# Fitting a minibinder to a CobW C-terminal domain

How can one small protein cover a surface where greasy side chains lie among charges of both signs? That is the problem posed by the strands of this target, a CobW C-terminal domain-containing protein from Rotaria. Burying hydrocarbon is generally favorable, while taking water away from a charge has a cost.

Target sequence: MDIKYITLNSITIELVGEFDFDELDQLIIQILWNEQNTTQEIVRMKGVLCLRNEATYRILQAVGQMYEFISTNENHYDNLRNCFVVIGSNLNQDILIEQFRKCIK

Starting binder, 88 residues: MKELKELIEKNRKAIKALADEFAFDSDDEEDVEDFILFVLHGGEAGDKYLEYIDMFEPILKEHGVTKEKAKEIGKKLFKIAKEYKKSQ

Predicted starting complex, target first:
């Protein structure tokens, strides 16, 4: 059995609203590249998000320091629920939630 | 562990779909195994995440898995993980 994930944990972040893409994109870079010099290490991230001025959901997927926003054909019909799973070590849930919330418009 | 192996063997499609839901590469067998290790040791938010699986339906359709099936298998998987942690 490979034990490389023994210290990892996960959090789920739920937010209502529409993200500003430029602010969200900058935040993703900051947290994946650890520009704040924390002990936090994000290994994977997956989320379904609502971007401002888009009628369909986007999927955020991150592996290590690489990430992408994937277009979907799923209309949100103004159900503006965003859900992210963040997998890593030394995660601070309250800080991450607040960082993402600041990108909601 | 026998229960886990049986669940995985009988539900390989659903397990791969769930791995992709957590950003593990479902086409890479080592990464799917890493997803299982993650569940056993660190996947505490899994049950809550499954409540939002409706938002991931397009991904599940790519694997040929209904959201109802994914939720069923996911709940069993995370239940086994909780029992595994208690036995340590």
């Amino acid at each position: 059995m490979d034990i490389k994930y023994i210290t990892l944990n996960s959090i789920t972040i739920e937010l209502v609203g529409e993200f500003d893409f430029d602010e969200l994109d900058q935040l993703i870079i900051q947290i994946l590249w650890n520009e704040q010099n924390t002990t936090q290490e994000i290994v994977r991230m997956k989320g379904v998000l609502c971007l401002r001025n888009e009628a369909t959901y986007r999927i955020l997927q991150a592996v290590g320091q690489m990430y992408e926003f994937i277009s979907t054909n799923e209309n949100h019909y103004d159900n503006l629920r965003n859900c992210f799973v963040v997998i890593g070590s030394n995660l601070n849930q309250d800080i991450l939630i607040e960082q993402f919330r600041k990108c909601i418009k | 562990m026998k229960e886990l192996k049986e669940l995985i063997e009988k539900n390989r499609k659903a397990i791969k779909a769930l791995a992709d839901e957590f950003a593990f590469d479902s086409d890479d067998e080592e990464d799917v195994e890493d997803f299982i290790l993650f569940v056993l040791h660190g996947g505490e938010a899994g049950d809550k995440y499954l409540e939002y699986i409706d938002m991931f339906e397009p991904i599940l359709k790519e694997h040929g898995v209904t959201k109802e099936k994914a939720k069923e298998i996911g709940k069993k998987l995370f239940k086994i993980a909780k029992e595994y942690k208690k036995s340590q």

All structures and binding outcomes here are computed, not measured. Each step makes one or more substitutions in the template, the best design so far. Residues belong to the binder unless identified as the target's.

## Helices 2 and 4 and the loop at position 23

Q: What does E21I do in helix 2?

A: It far outperforms the start in silico and becomes the template. Glutamate only grazes target K46, and isoleucine only grazes target K46 and V85, so direct contacts explain little. Elsewhere, F38 gains packing against target L8, Y52 against target T12 and M55 against target C83, while K48 loses its salt bridge to target E14.

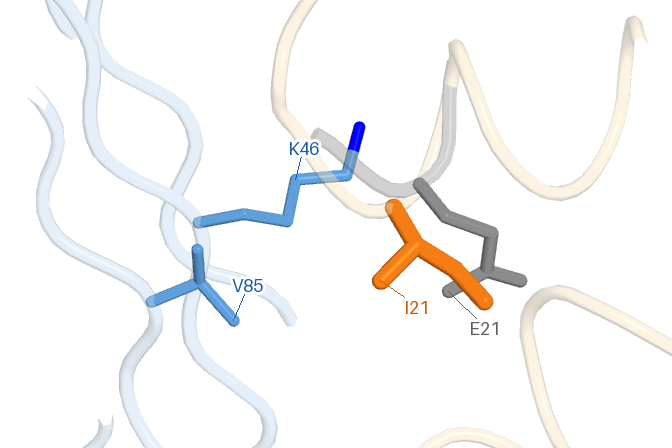
E21I near target K46 and V85, with the old side chain gray, the new one orange and target residues blue. The close-ups each come from a single predicted structure, whose polar contacts are dashed; only those that persist from model to model count as bonds in the text.

Q: How does M55V fare in helix 4?

A: It underperforms the template in silico by a wide margin. Methionine lies against target R81, N82 and C83, whereas valine meets target V48 and C83. A short, branched side chain probably lacks the reach needed here, and it is also less suited to a helix.

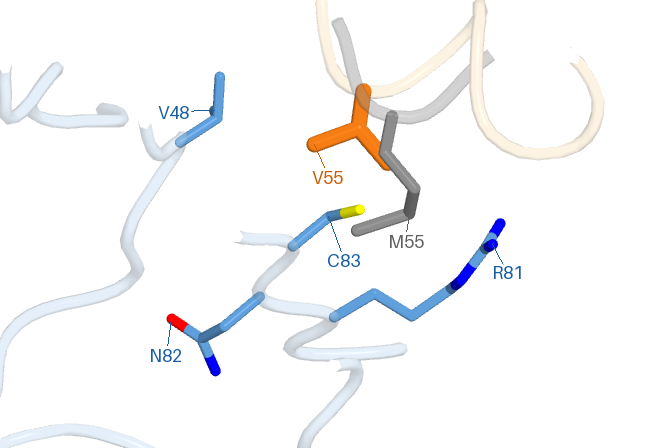
M55V with target V48, R81, N82 and C83.

Q: What about A23E, in the loop after helix 2?

A: This greatly underperforms in silico. Alanine nestles against target R44 and K46, with a backbone hydrogen bond to that arginine. The variant has no reliable predicted placement, so crowding by the larger side chain is only a possible explanation.

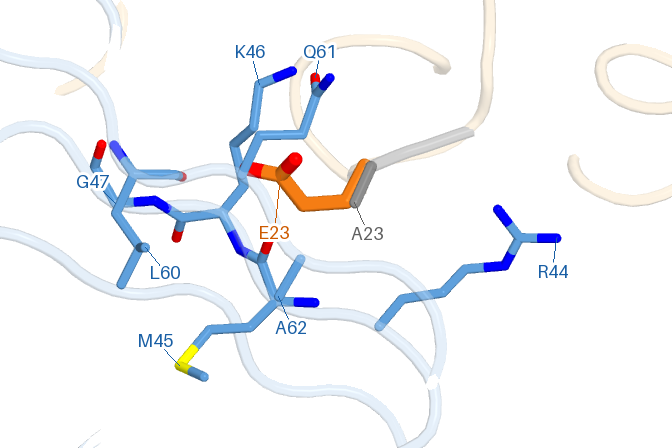
A23E overlaid on the template's pose, near target R44, K46 and Q61.

Q: What follows from F56M+K61A, both in helix 4?

A: The pair underperforms in silico. The phenylalanine ring covers target V48, C83 and V85, of which methionine keeps only the first. Alanine gives up the salt bridge from K61 to target E74. Either loss could be responsible.

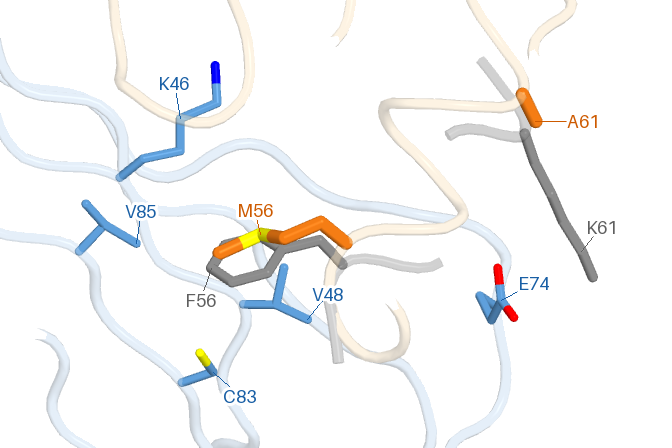
F56M+K61A with target V48, E74, C83 and V85.

Q: How does helix 2 respond to I21K?

A: In silico, the variant underperforms heavily. Isoleucine only brushes target K46 and V85, yet with lysine no dependable complex emerges. Since isoleucine beats both glutamate and lysine, this position may prefer an uncharged, hydrophobic group.

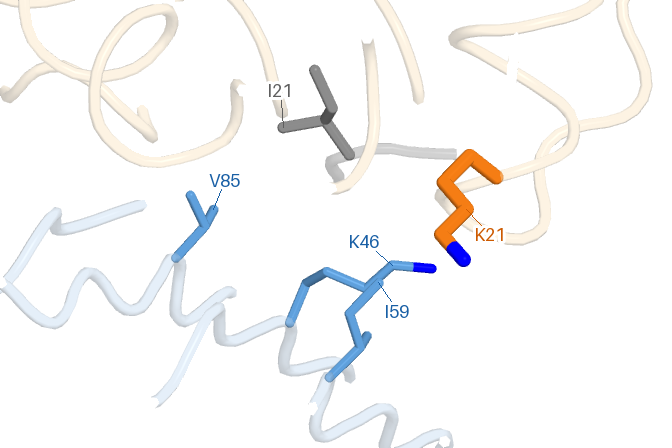
I21K overlaid on the template's pose, near target K46, I59 and V85.

Q: What happens with A23K+A45L, in the loop and helix 4?

A: It greatly underperforms in silico. The template's A23 sits against target R44 and K46, and A45 skims target S10. The variant cannot be placed with confidence. Both substitutions add bulk, but their effects cannot be separated.

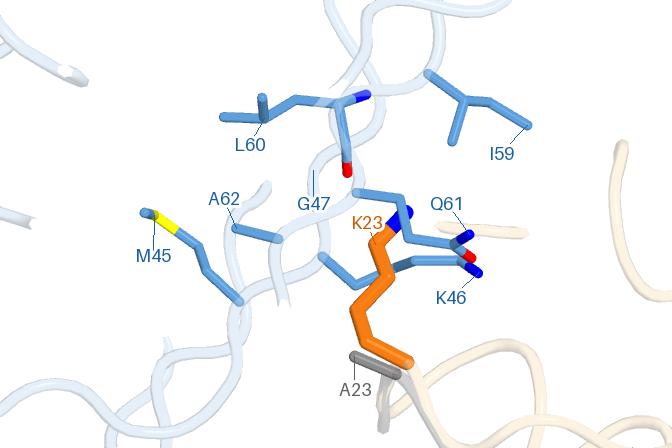
A23K overlaid on the template's pose, near target M45, K46 and Q61.

Q: And A23D+F38I, in the loop and helix 3?

A: This pair also underperforms by a large margin in silico, with no trustworthy binding geometry. It replaces both the methyl beside target R44 and K46 and the ring on target L8 and I87. A nearby positive charge is evidently no guarantee that adding an acid will help, though F38I may share the blame.

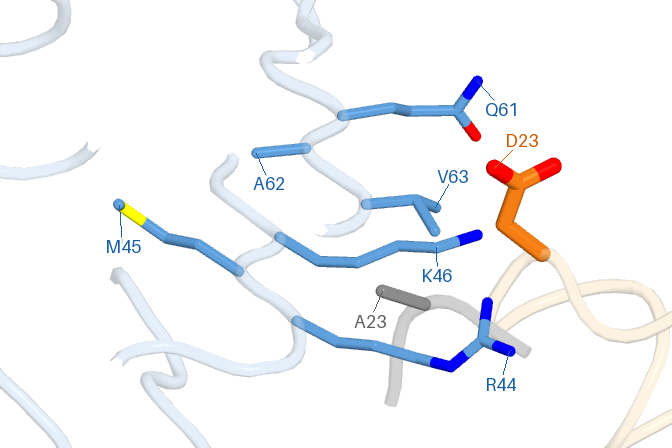
A23D with target R44, M45, K46 and Q61.

Q: Where does D20V+P58F, in helices 2 and 4, leave the design?

A: It substantially underperforms in silico. Valine retains the backbone hydrogen bond to target K46 but loses the salt bridge. Position 58 trades target V48 and Y57 for target I59 and T72, while still touching target E74. The whole binder shifts, and F22, F38 and F56 each lose some packing, which may add to the cost.

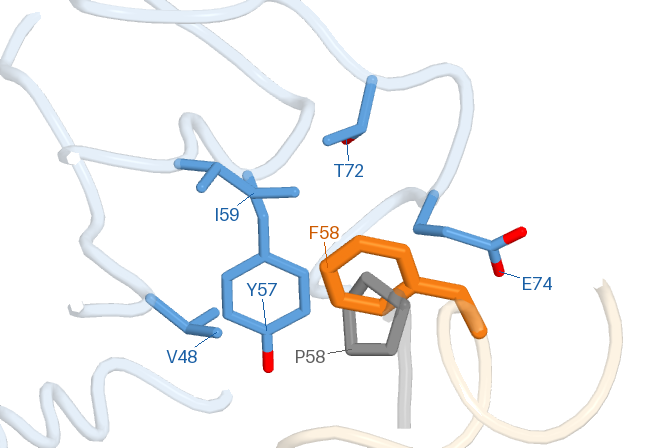
P58F with target V48, Y57, I59, T72 and E74.

Q: What does D20T do on its own?

A: Threonine underperforms aspartate in silico. The backbone hydrogen bond to target K46 survives, but the salt bridge goes, and a new one between D34 and target K4 does not make up the difference. This suggests that the negative charge at position 20 matters.

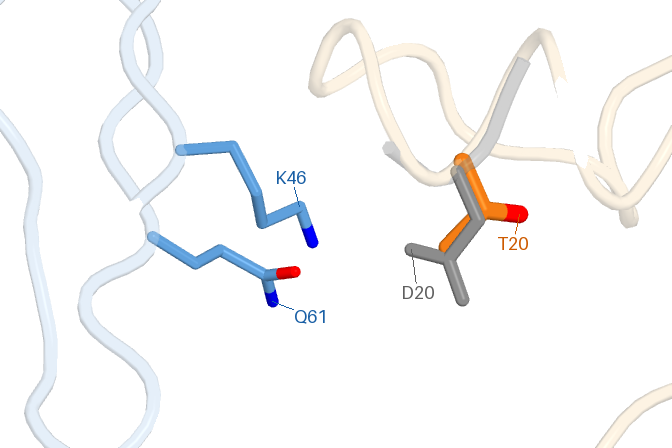
D20T with target K46 and Q61.

## The polar contacts and their neighbors

Q: How does G42N+Y52N, in the loop after helix 3 and in helix 4, compare?

A: It outperforms the template in silico, and both substitutions are carried forward. Where glycine hardly reaches target L8, N42 hydrogen-bonds to that residue's backbone. Y52 rests on target T12, E14 and C83; N52 keeps the latter two and hydrogen-bonds to target E14 and R81. An amide both donates and accepts hydrogen bonds, which may suit these opposite charges. D54 also gains a salt bridge to target R81. Neither substitution can be credited alone.

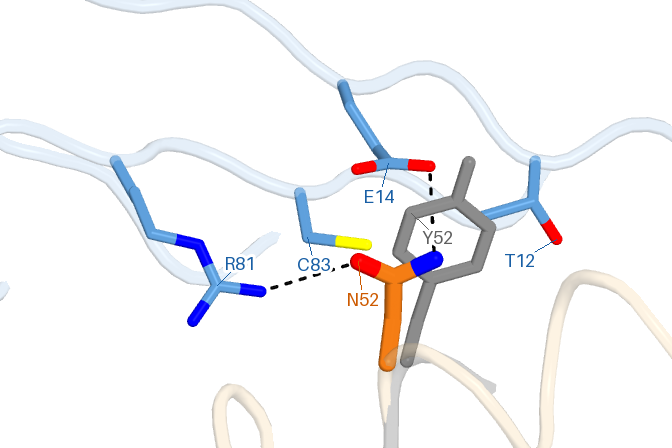
Y52N with target T12, E14, R81 and C83.

Q: What comes of A23Q+D54H, in the loop after helix 2 and in helix 4?

A: It underperforms the new template in silico. Glutamine keeps alanine's contacts, adds packing with target M45, Q61 and V63, and hydrogen-bonds to target K46. Histidine, however, loses the salt bridge to target R81. That loss or the cost of accommodating glutamine could outweigh the added contacts.

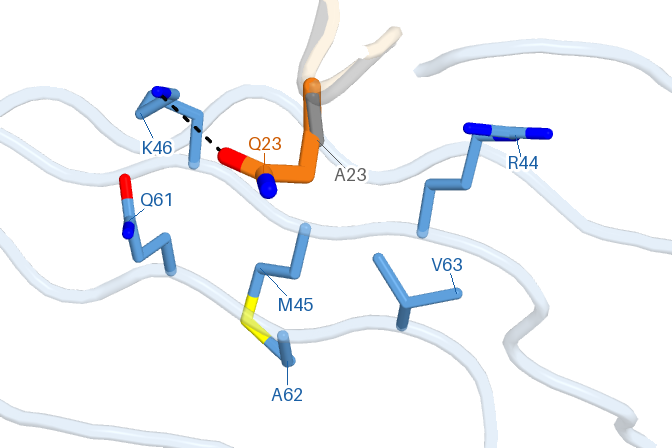
A23Q with target R44, M45, K46, Q61 and V63.

Q: What is the effect of D20Y+N42Q?

A: The variant underperforms sharply in silico. Tyrosine leans on target K46 and hydrogen-bonds to target Q61, but cannot supply aspartate's salt bridge. The longer amide at 42 moves its hydrogen bond from the backbone of target L8 to that of target I6. The missing charge is a plausible contributor, as with D20T.

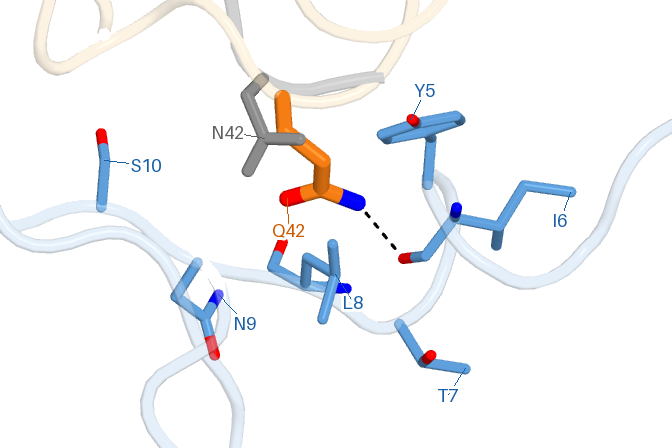
N42Q with target I6, L8 and their neighbors.

Q: Does H41D, in helix 3, change anything?

A: It roughly matches the template in silico and is not kept. Histidine touches target I6, whereas aspartate has no lasting partner, and F24 and D34 both lose contact with target Y5. These contacts near the start of the target chain appear to count for little.

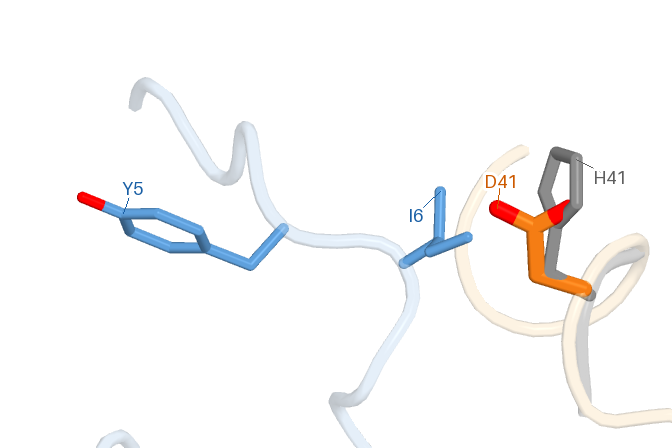
H41D with target Y5 and I6.

Q: How does D20W fare in helix 2?

A: Tryptophan greatly underperforms in silico. It keeps the backbone hydrogen bond and lies against target K46 and I59, but the salt bridge disappears. F24 also loses target I87, and F56 loses target V85. Bulk may disturb nearby packing on top of the lost charge, which would explain a larger penalty than threonine's.

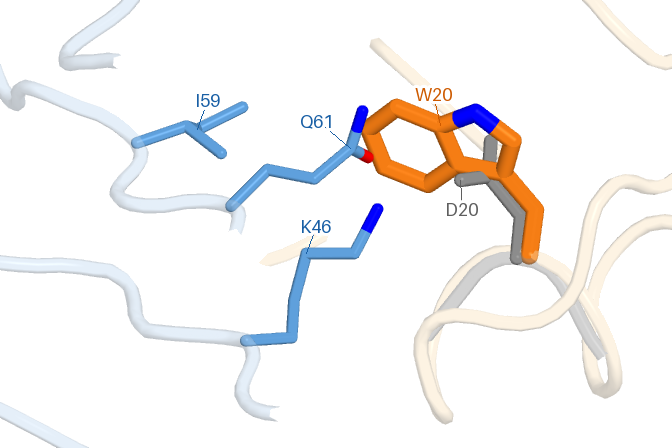
D20W with target K46, I59 and Q61.

## The side chains over the target's strands

Q: What happens with F24Y+F56Y, in the loop after helix 2 and in helix 4?

A: Together they outperform the template in silico, and the variant takes its place. F24 touches target Y5, R44 and I87, while Y24 keeps only the arginine. Y56 stays on target C83 and V85 but leaves target V48, which M55 picks up. A23 exchanges target K46 for target M45, and D54 loses its salt bridge. Neither new hydroxyl shows a hydrogen bond to the target, so the contacts do not readily explain the gain.

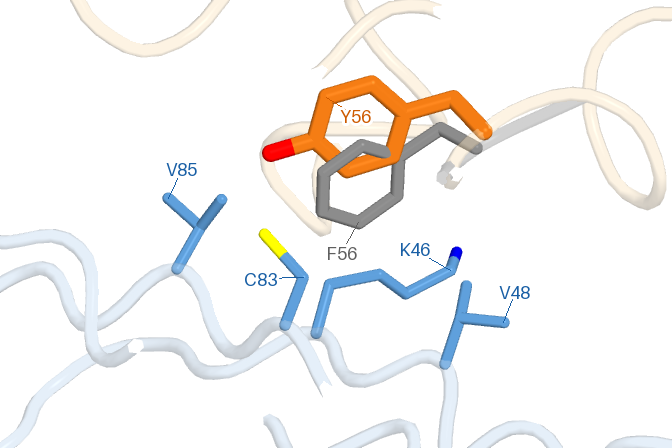
F56Y with target K46, V48, C83 and V85.

Q: What about Y24F+K48F, in that same loop and helix?

A: This underperforms in silico by a wide margin. F24 regains target Y5 and I87. F48 keeps lysine's contact with target T12 but loses the salt bridge that this template makes to target E14, and N52 stops packing against that glutamate. Leaving the acid without its partner may be costly, although the reversal at 24 could also contribute.

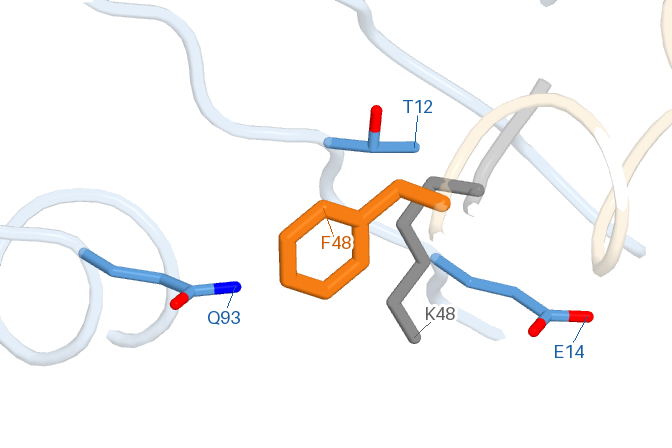
K48F with target T12, E14 and Q93.

Q: How does Y24W+D31E, in the loop and helix 3, turn out?

A: In silico it underperforms heavily. Tryptophan adds target I87 to the contact with target R44, and glutamate preserves the salt bridge to that arginine. Farther away, N42 loses its hydrogen bond to target L8 and K48 its salt bridge to target E14. The larger side chains may keep their local partners at the expense of distant ones.

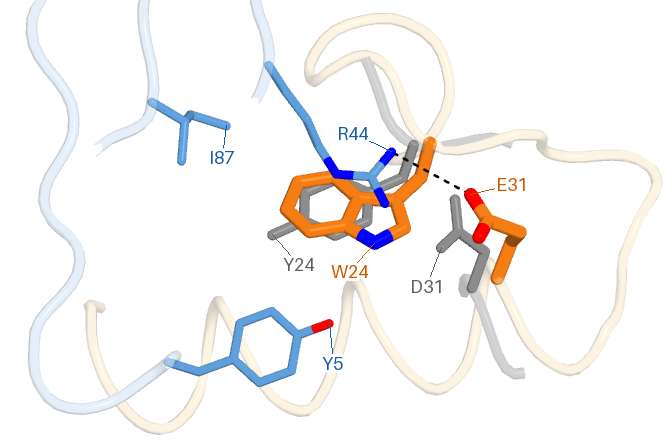
Y24W+D31E with target Y5, R44 and I87.

Q: What does D31A+Y56F do in helices 3 and 4?

A: The combination underperforms in silico. Alanine gives up the salt bridge to target R44, while phenylalanine regains target V48 alongside target C83 and V85. The lost charge pair is a reasonable suspect, but this step does not isolate it.

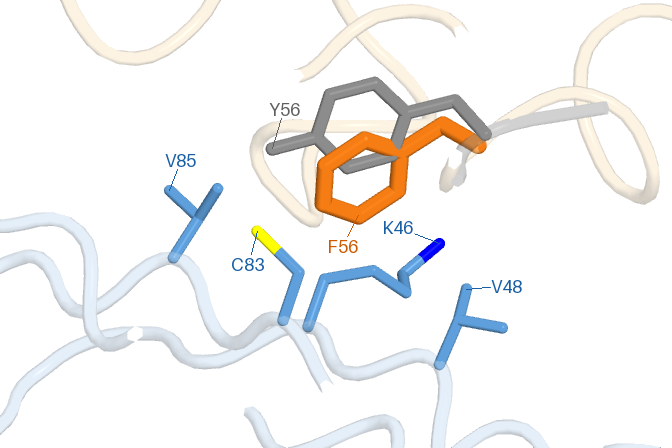
Y56F with target K46, V48, C83 and V85.

Q: How does helix 4 respond to I59P?

A: Proline greatly underperforms in silico. The binder's I59 rests against target K46, and the variant has no convincing docked arrangement. Proline lacks a backbone amide hydrogen, and placing it directly after P58 probably distorts the helix.

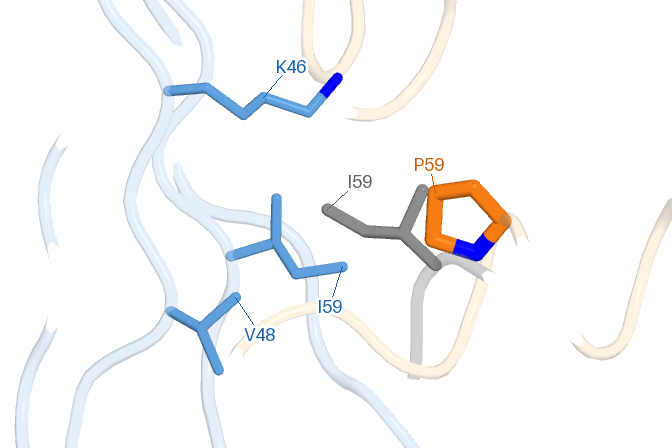
Binder I59P overlaid on the template's pose, near target K46, V48 and I59.

## The interface as a whole

The best design of the series carries E21I+F24Y+G42N+Y52N+F56Y. It far outperforms the start in silico, and its interface is predicted with confidence.

Final sequence: MKELKELIEKNRKAIKALADIFAYDSDDEEDVEDFILFVLHNGEAGDKYLENIDMYEPILKEHGVTKEKAKEIGKKLFKIAKEYKKSQ

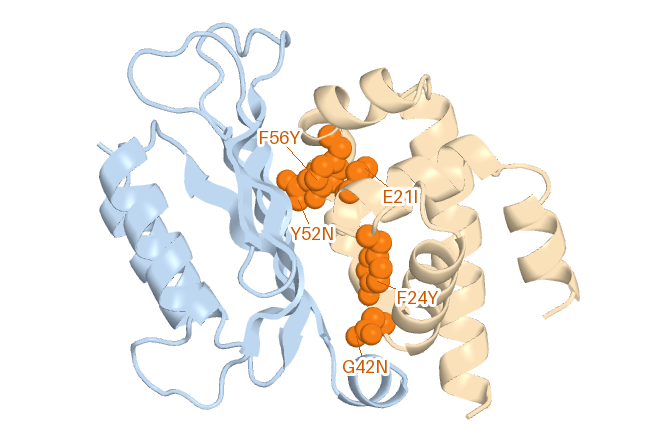
The final complex, with the target pale blue, the binder pale orange and side chains that differ from the start as orange spheres.

The predictions favor a hydrophobic layer over the target's strands: F22 on target V85 and I87, F38 on target L8 through S10 and I87, and Y56 on target C83 and V85. Beside these they favor a long, flexible methionine at 55, isoleucines at 21 and 59, and a small alanine at 23 next to Y24 on target R44.

Around that layer, they favor matched polar partners: D20 for target K46, D31 for target R44, K48 for target E14 and K61 for target E74. Short amides at 42 and 52 reach the backbone of target L8 and target R81, respectively. Among these polar positions, only 20 is tested alone, and the tyrosines at 24 and 56 are likewise supported only by paired substitutions.

The predictions disfavor removing the acid at 20, placing a charge at 21, putting larger or charged residues at 23, shortening 55 to valine and introducing proline at 59. Across the series, they tend to favor keeping charge pairs and close fit over enlarging side chains to touch more of the target.